# Designing a nanobody against an AlpA family phage regulatory protein

A tryptophan sits almost at the end of the target, a bacterial AlpA family phage regulatory protein, and the starting nanobody's framework gathers around it. The binding loops, CDR1 to CDR3, cover the rest of a mostly helical site. All structures and outcomes here come from a structure prediction model, and real binding may differ.

Target sequence: MQKQGQTILTGKKMITAYMGRSWRVIQKWIDERHFPARKIDGVWESDMELIIDWRKKEIQRQLKKTWN

Starting nanobody: QVQLVESGGGMVQPGGSLRLSCAASGFTSSGPFMHWVRRAPGKGPEWVSTIHIILGITSYADSVEGRFTISRDNAKNTLYLQMNSLKPEDTALYYCAKLAPNPLGNFELYWGQGTQVTVSS

The predicted pose of the binder on its target:
């Protein structure tokens, strides 16, 4: 799928809307689970494509843990 | 509580097509991502595809890109996987899956019982 525009998520509001989760949960994932976000000049930034990649890695990790 | 029920599997010849369905219920605040995963005989689990059910953004494993299409009918709360140009290596038990948060903000993977796809002559 070609990009049809910007995939960057700027600010907590955009990240929480994309994720469907509260910032408290996302902050925990940043701190503990390598959620792909960084803070630049006081503003959090992430990326839709990086988040999808992060989710697929977590799915595979949990499946290996459960299914061996 | 999330419930996921897969269906639509079967036996097909190489080059054939099959459409899988996943009936989902019991999740109202579990986030917008849904997934297909599969497990081939004697192999570990493999992520197949992801959709963001609100925005319609999709992603696929390299092994299926161009052949499989993930989609969702939000009114019916049903996830689909259209599989075209099937190959013997696509033989697997296919699951729909969702990562949903527990009360502590961590997430757990939920999946159904799976539906078998067998591609052979």

Numbering is sequential along each chain and follows no antibody scheme. Residues belong to the nanobody unless marked as the target's.

## Trial 1: P32Q+P101Q

Q: P32 in CDR1 rests on target M19, and P101 in CDR3 on target R21. What do two glutamines do?

A: Predicted binding is about the same, so the starting design remains the running best. Q32 hydrogen-bonds to the target's A17 backbone and Q101 to target R21, but CDR3 loses contacts with target Q62 and I59, which may cancel the gains.

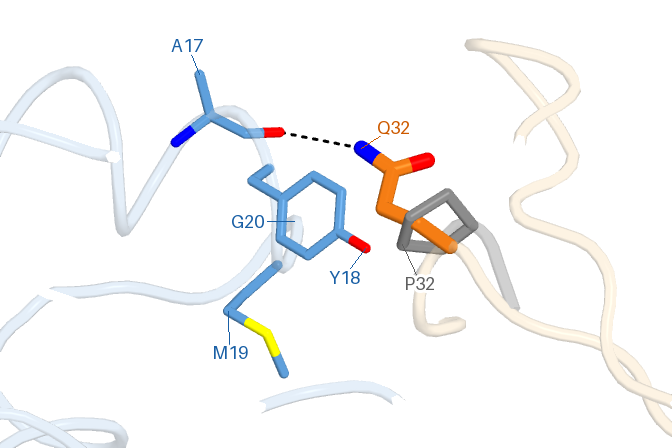
P32Q beside target A17, M19 and G20, with the old side chain gray, the new one orange and target residues blue. In every panel, a dashed line is a polar contact in that particular model; the text follows the consensus of the predictions, so the two can differ.

## Trial 2: S29F+H52D+F107L

Q: The backbone of S29 (CDR1) hydrogen-bonds to target R21, H52 (CDR2) bonds to the target's Y18 backbone, and F107 (CDR3) lies against target W29, W54 and E58. What if all three change?

A: The set is expected to reduce affinity and is dropped. The model cannot place this nanobody reliably, so contacts offer no explanation.

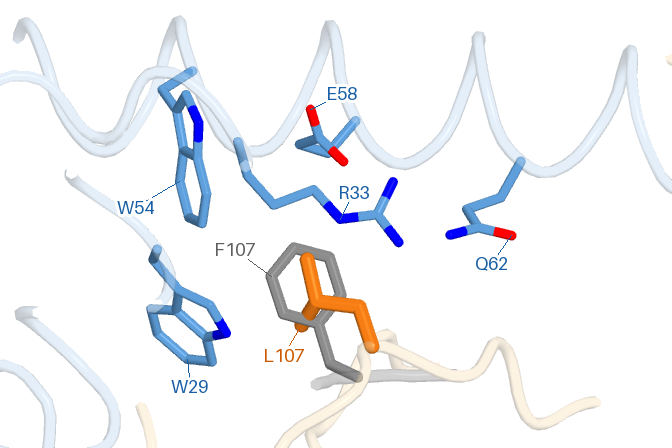
F107L with target W29, W54 and E58.

## Trial 3: I53L+I57Q

Q: In CDR2, I53 has no lasting target contact, while I57 touches target M48. How do leucine and glutamine fare?

A: The pair is predicted to boost binding and becomes the running best. Q57 keeps target M48, reaches target I52 and hydrogen-bonds to target Y18. Since L53 gains no steady contact, glutamine's longer reach and polar tip are the likelier cause, though neither substitution is tested alone.

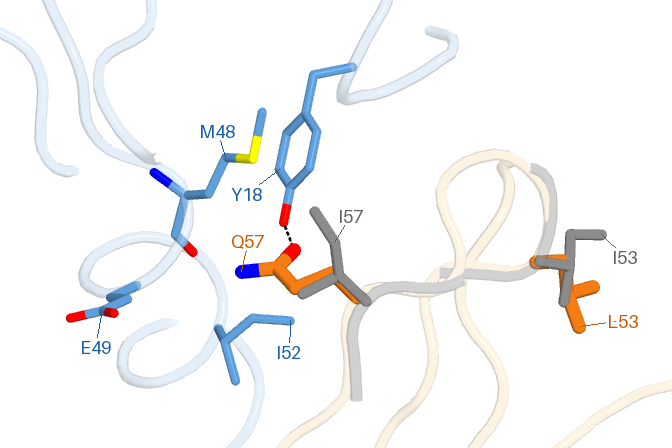
I53L+I57Q with target Y18, M48 and I52.

## Trial 4: Q57I+L104D

Q: Q57 contacts target Y18, M48 and I52, and L104 in CDR3 grazes target K28. What follows from isoleucine and aspartate here?

A: By the model, this variant is less likely to bind, and it is set aside. I57 touches only target M48, and D104 forms no salt bridge with target K28. Losing the bond to target Y18 is a plausible cost.

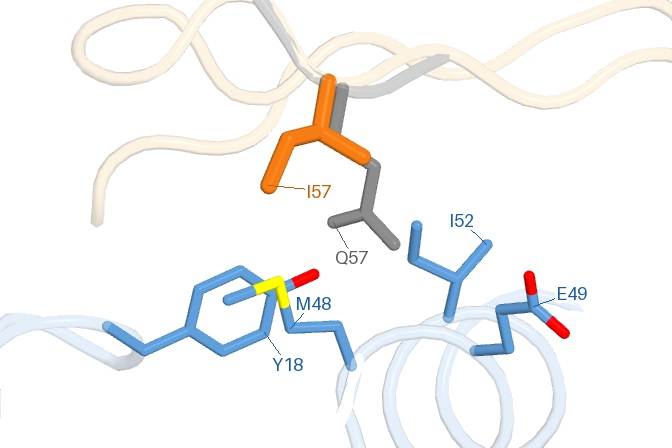
Q57I with target Y18, M48 and I52.

## Trial 5: Q57I+L104F

Q: Suppose Q57, bonded to target Y18, again becomes isoleucine, while L104, near target K28, becomes phenylalanine?

A: This is also predicted to diminish binding, and the running best stands. F104 only brushes target K28, and I57 again keeps just target M48. Very different residues at 104 give the same outcome, which points toward the shared Q57I.

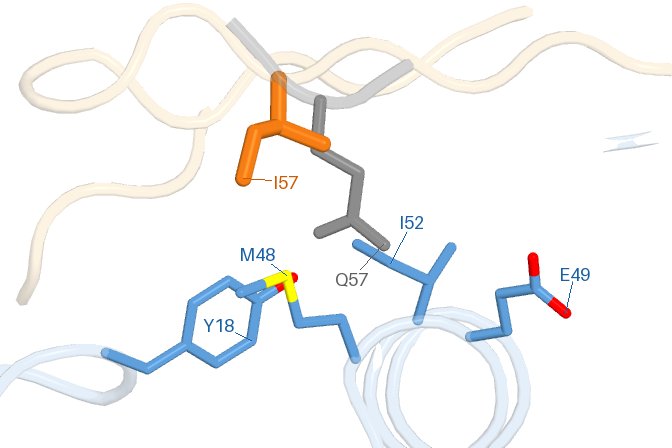
Q57I beside target Y18, M48, E49 and I52.

## Trial 6: G31N+L104N+F107L

Q: G31 in CDR1 skims target M19 and R21, L104 skims target K28, and F107 meets target W29, R33, W54 and E58. What do two asparagines and a leucine bring?

A: Together they are expected to enhance affinity, and all are carried forward. N31 touches the target only lightly, N104 has no steady contact, and L107 keeps the old partners except target R33. These contacts do not explain the gain.

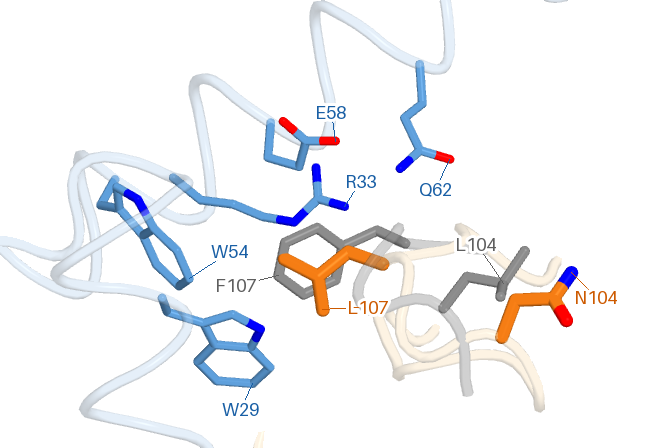
L104N+F107L with target W29, W54, E58 and Q62.

## Trial 7: N31D+A100S

Q: N31 lightly touches target M19, G20 and R55, and A100 in CDR3 has no steady partner. What happens with aspartate and serine?

A: The model rates this design more likely to bind, making it the running best. D31 forms salt bridges with target R21 and R55, while S100 stays unengaged. Elsewhere, T50 reaches target I52 and the N104 backbone bonds to target K28. A negative charge between two arginines is the most plausible source of the gain.

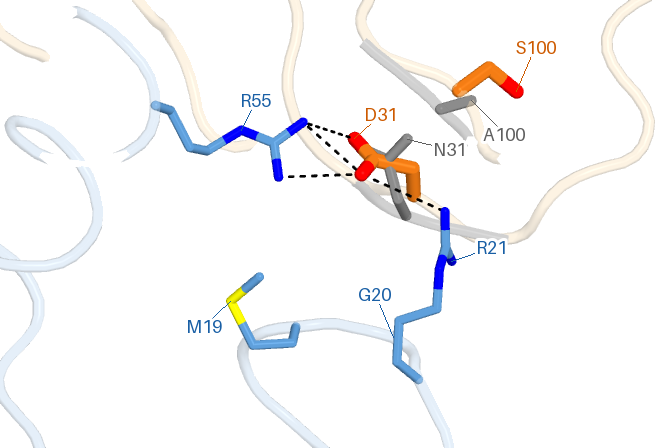
N31D+A100S with target R21 and R55.

## Trial 8: P32N+H35Y

Q: In CDR1, P32 sits against target M19 and H35 against target I59. How do asparagine and tyrosine compare?

A: They are expected to reduce affinity and are not kept. N32 adds hydrogen bonds to the target backbone from A17 to M19, and Y35 reaches target R55. However, S30 loses its bond to target R21, F33 leaves target I52, and P45 leaves target K64, suggesting a less favorable seating.

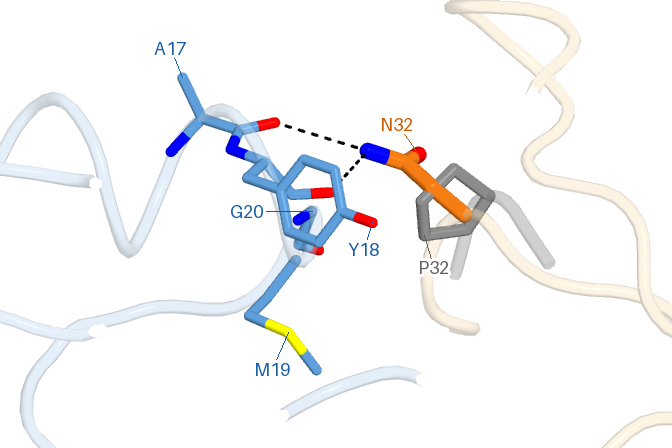
P32N with target A17, Y18 and M19.

## Trial 9: P32N+H35Y+H52D

Q: P32 and H35 touch target M19 and I59, and H52 holds target Y18. What if H52D joins the previous pair?

A: The trio is predicted to diminish binding sharply and is discarded. No dependable complex emerges. Only H52D separates this from trial 8, so it appears to add harm, perhaps because aspartate cannot donate a hydrogen bond to the target backbone as histidine can.

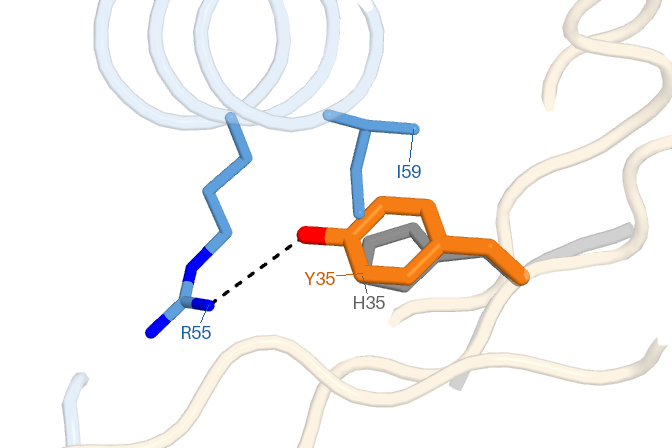
H35Y with target R55 and I59.

## Trial 10: H35Y+N102D

Q: H35 leans on target I59, while N102 in CDR3 has no stable contact. What comes of tyrosine and aspartate?

A: Binding becomes less likely in the model, so the running best is unchanged. Y35 still meets target I59, and D102 gains a backbone hydrogen bond to target R21. The S30, F33 and P45 contacts lost in trial 8 vanish again, casting suspicion on the bulkier Y35.

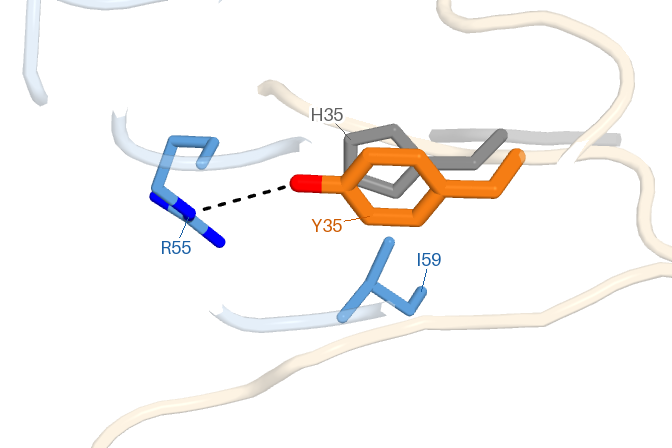
H35Y beside target R55 and I59.

## Trial 11: D31N+Q57V

Q: D31 pairs with target R21 and R55, and Q57 bonds to target Y18. What do asparagine and valine do in their place?

A: They are predicted to diminish binding, and neither is retained. Neutral N31 loses the salt bridges, and short V57 hardly reaches target Y18, M48 or I52. Either loss could account for the result.

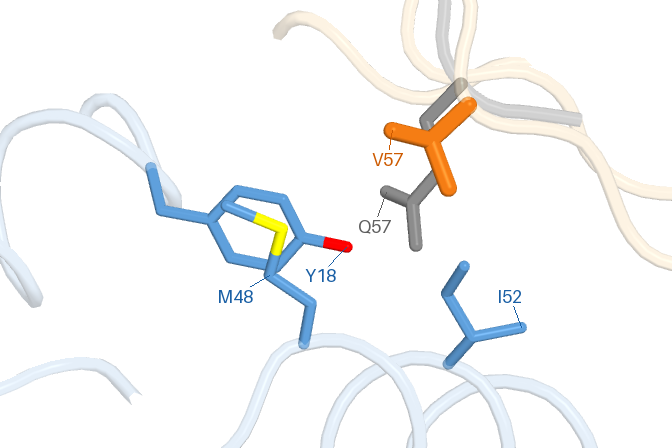
Q57V with target Y18, M48 and I52.

## Trial 12: D31N+H35Y

Q: D31 bridges target R21 and R55, and H35 contacts target I59. How does this combination fare?

A: It is expected to reduce affinity greatly and is left behind. Y35 hydrogen-bonds to target R55, but N31 merely rests on target R21, and the same S30, F33 and P45 contacts disappear. The new bond apparently cannot make up for these losses and the missing salt bridges.

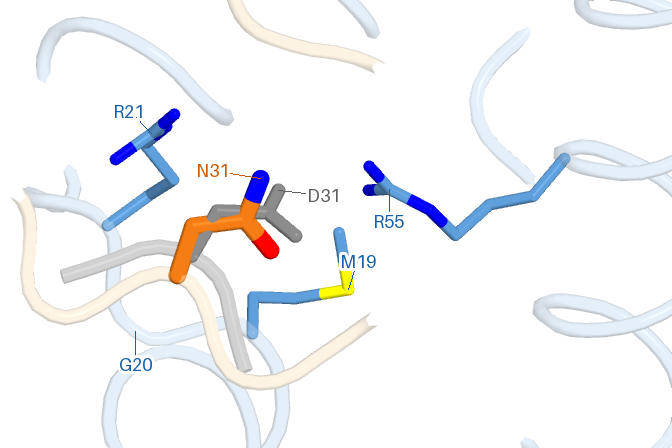
D31N with target R21 and R55.

## Trial 13: H35Y+H52D

Q: H35 touches target I59, and H52 bonds to the target's Y18 backbone. What if both histidines are replaced?

A: The variant is far less likely to bind, by the model, and the running best stays. Y35 adds contact with target R55. D52 bonds to target Y18, but no longer to its backbone, and Q57 loses hold of that tyrosine. Disruption around target Y18 probably contributes.

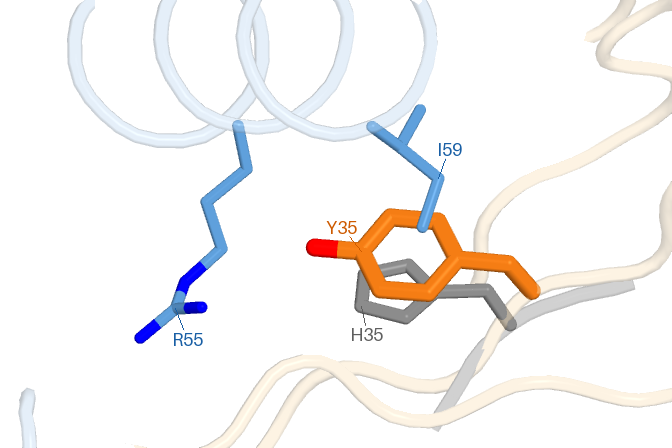
H35Y near target R55 and I59.

## Trial 14: S29F+H52D

Q: S29 now only grazes target R21, while H52 lies against target Y18. What is the effect of phenylalanine and aspartate?

A: This pair is predicted to diminish binding steeply and is dropped. The model finds no trustworthy arrangement to inspect. The result fits the other D52 variants, although F29 may share the blame.

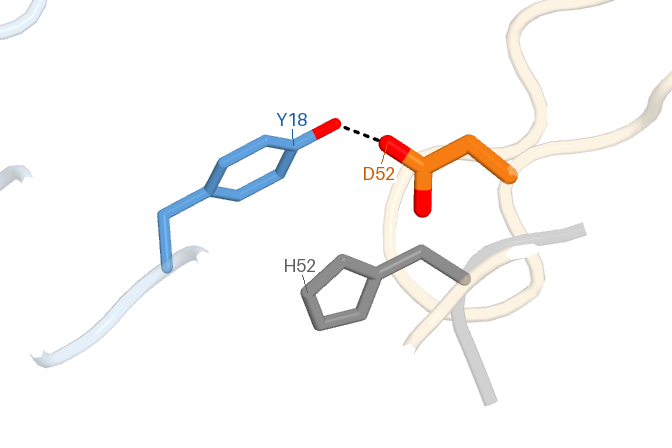
H52D with target Y18.

## Trial 15: F33Y+P101L

Q: F33 in CDR1 nestles among target Y18, M19, I52 and R55, and P101 touches target R21. What do tyrosine and leucine change?

A: They are expected to reduce affinity by a wide margin and are not adopted. Y33 gains a hydrogen bond to target Y18 and contact with target I51, and L101 still meets target R21. Meanwhile S30 loses its bond to target R21, and Q57 no longer lies against target Y18. Crowding by the hydroxyl or loss of proline's rigidity could matter, but the contacts do not settle it.

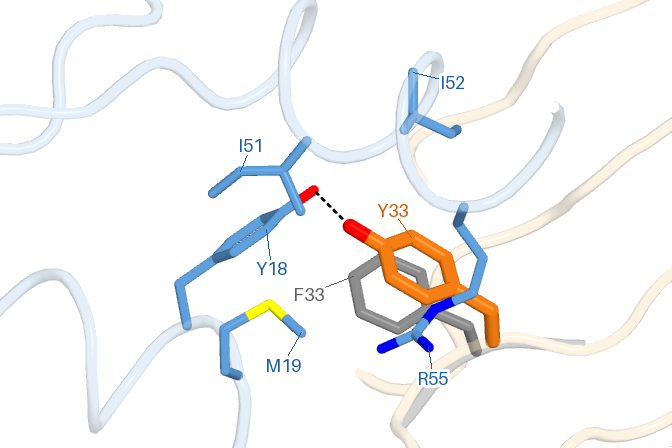
F33Y with target Y18, M19, I51, I52 and R55.

## Trial 16: F33S+L107R

Q: F33 sits among target Y18, M19, I52 and R55, and L107 covers target W29 and W54. How do serine and arginine fare?

A: The model makes binding much less likely, leaving the running best in place. It gives no reliable complex, but a small polar residue and a charged one would plausibly both suit these largely hydrophobic patches poorly.

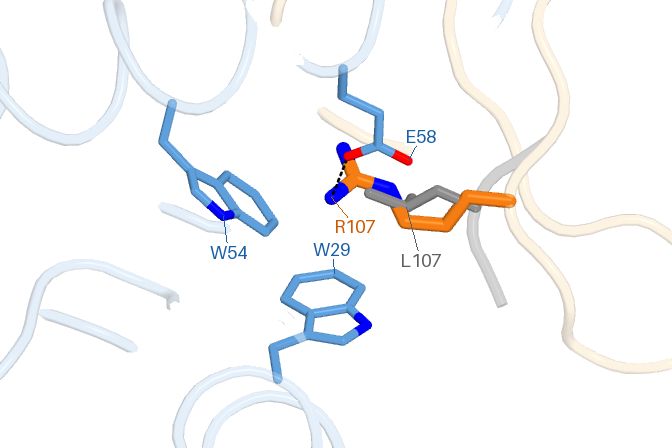
L107R with target W29, W54 and E58.

## The final design

The overall best comes from trial 7 and carries G31D+I53L+I57Q+A100S+L104N+F107L. Together these substitutions are expected to enhance affinity greatly over the start, and the model is confident in the interface.

Final nanobody: QVQLVESGGGMVQPGGSLRLSCAASGFTSSDPFMHWVRRAPGKGPEWVSTIHLILGQTSYADSVEGRFTISRDNAKNTLYLQMNSLKPEDTALYYCAKLSPNPNGNLELYWGQGTQVTVSS

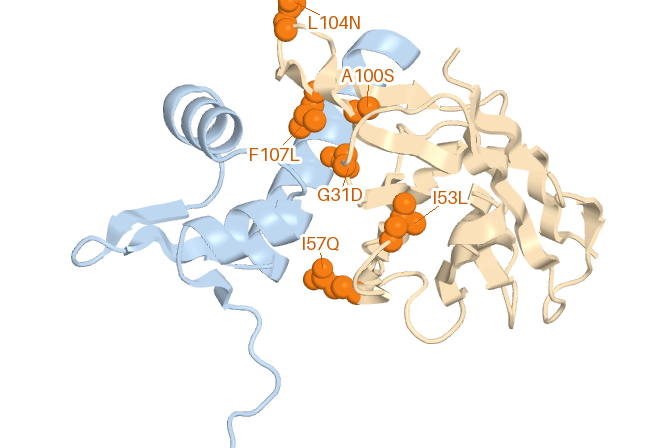
The whole final complex, with the target pale blue, the nanobody pale orange and side chains that differ from the start as orange spheres.

## What this target wants from a binder

The predictions favor aspartate at 31, between target R21 and R55. Around target Y18, they favor phenylalanine at 33 and hydrogen bonds from histidine at 52 and glutamine at 57. Hydrophobic leucine at 107 suits target W29 and W54.

Along the target's last helix, L99 and L109 cover target I59, while framework residues V37, R39, P45, Y95 and W111 surround target L63 and W67. These positions are never varied, so their preferences are untested.

The predictions argue against aspartate at 52, tyrosine at 35, removing the charge at 31, isoleucine or valine at 57, and serine or tyrosine at 33. Each appears only alongside other substitutions, so these cautions are inferences. Extra hydrogen bonds are not enough on their own: in these models, designs that gain them while shedding established contacts tend to fare no better, and often worse.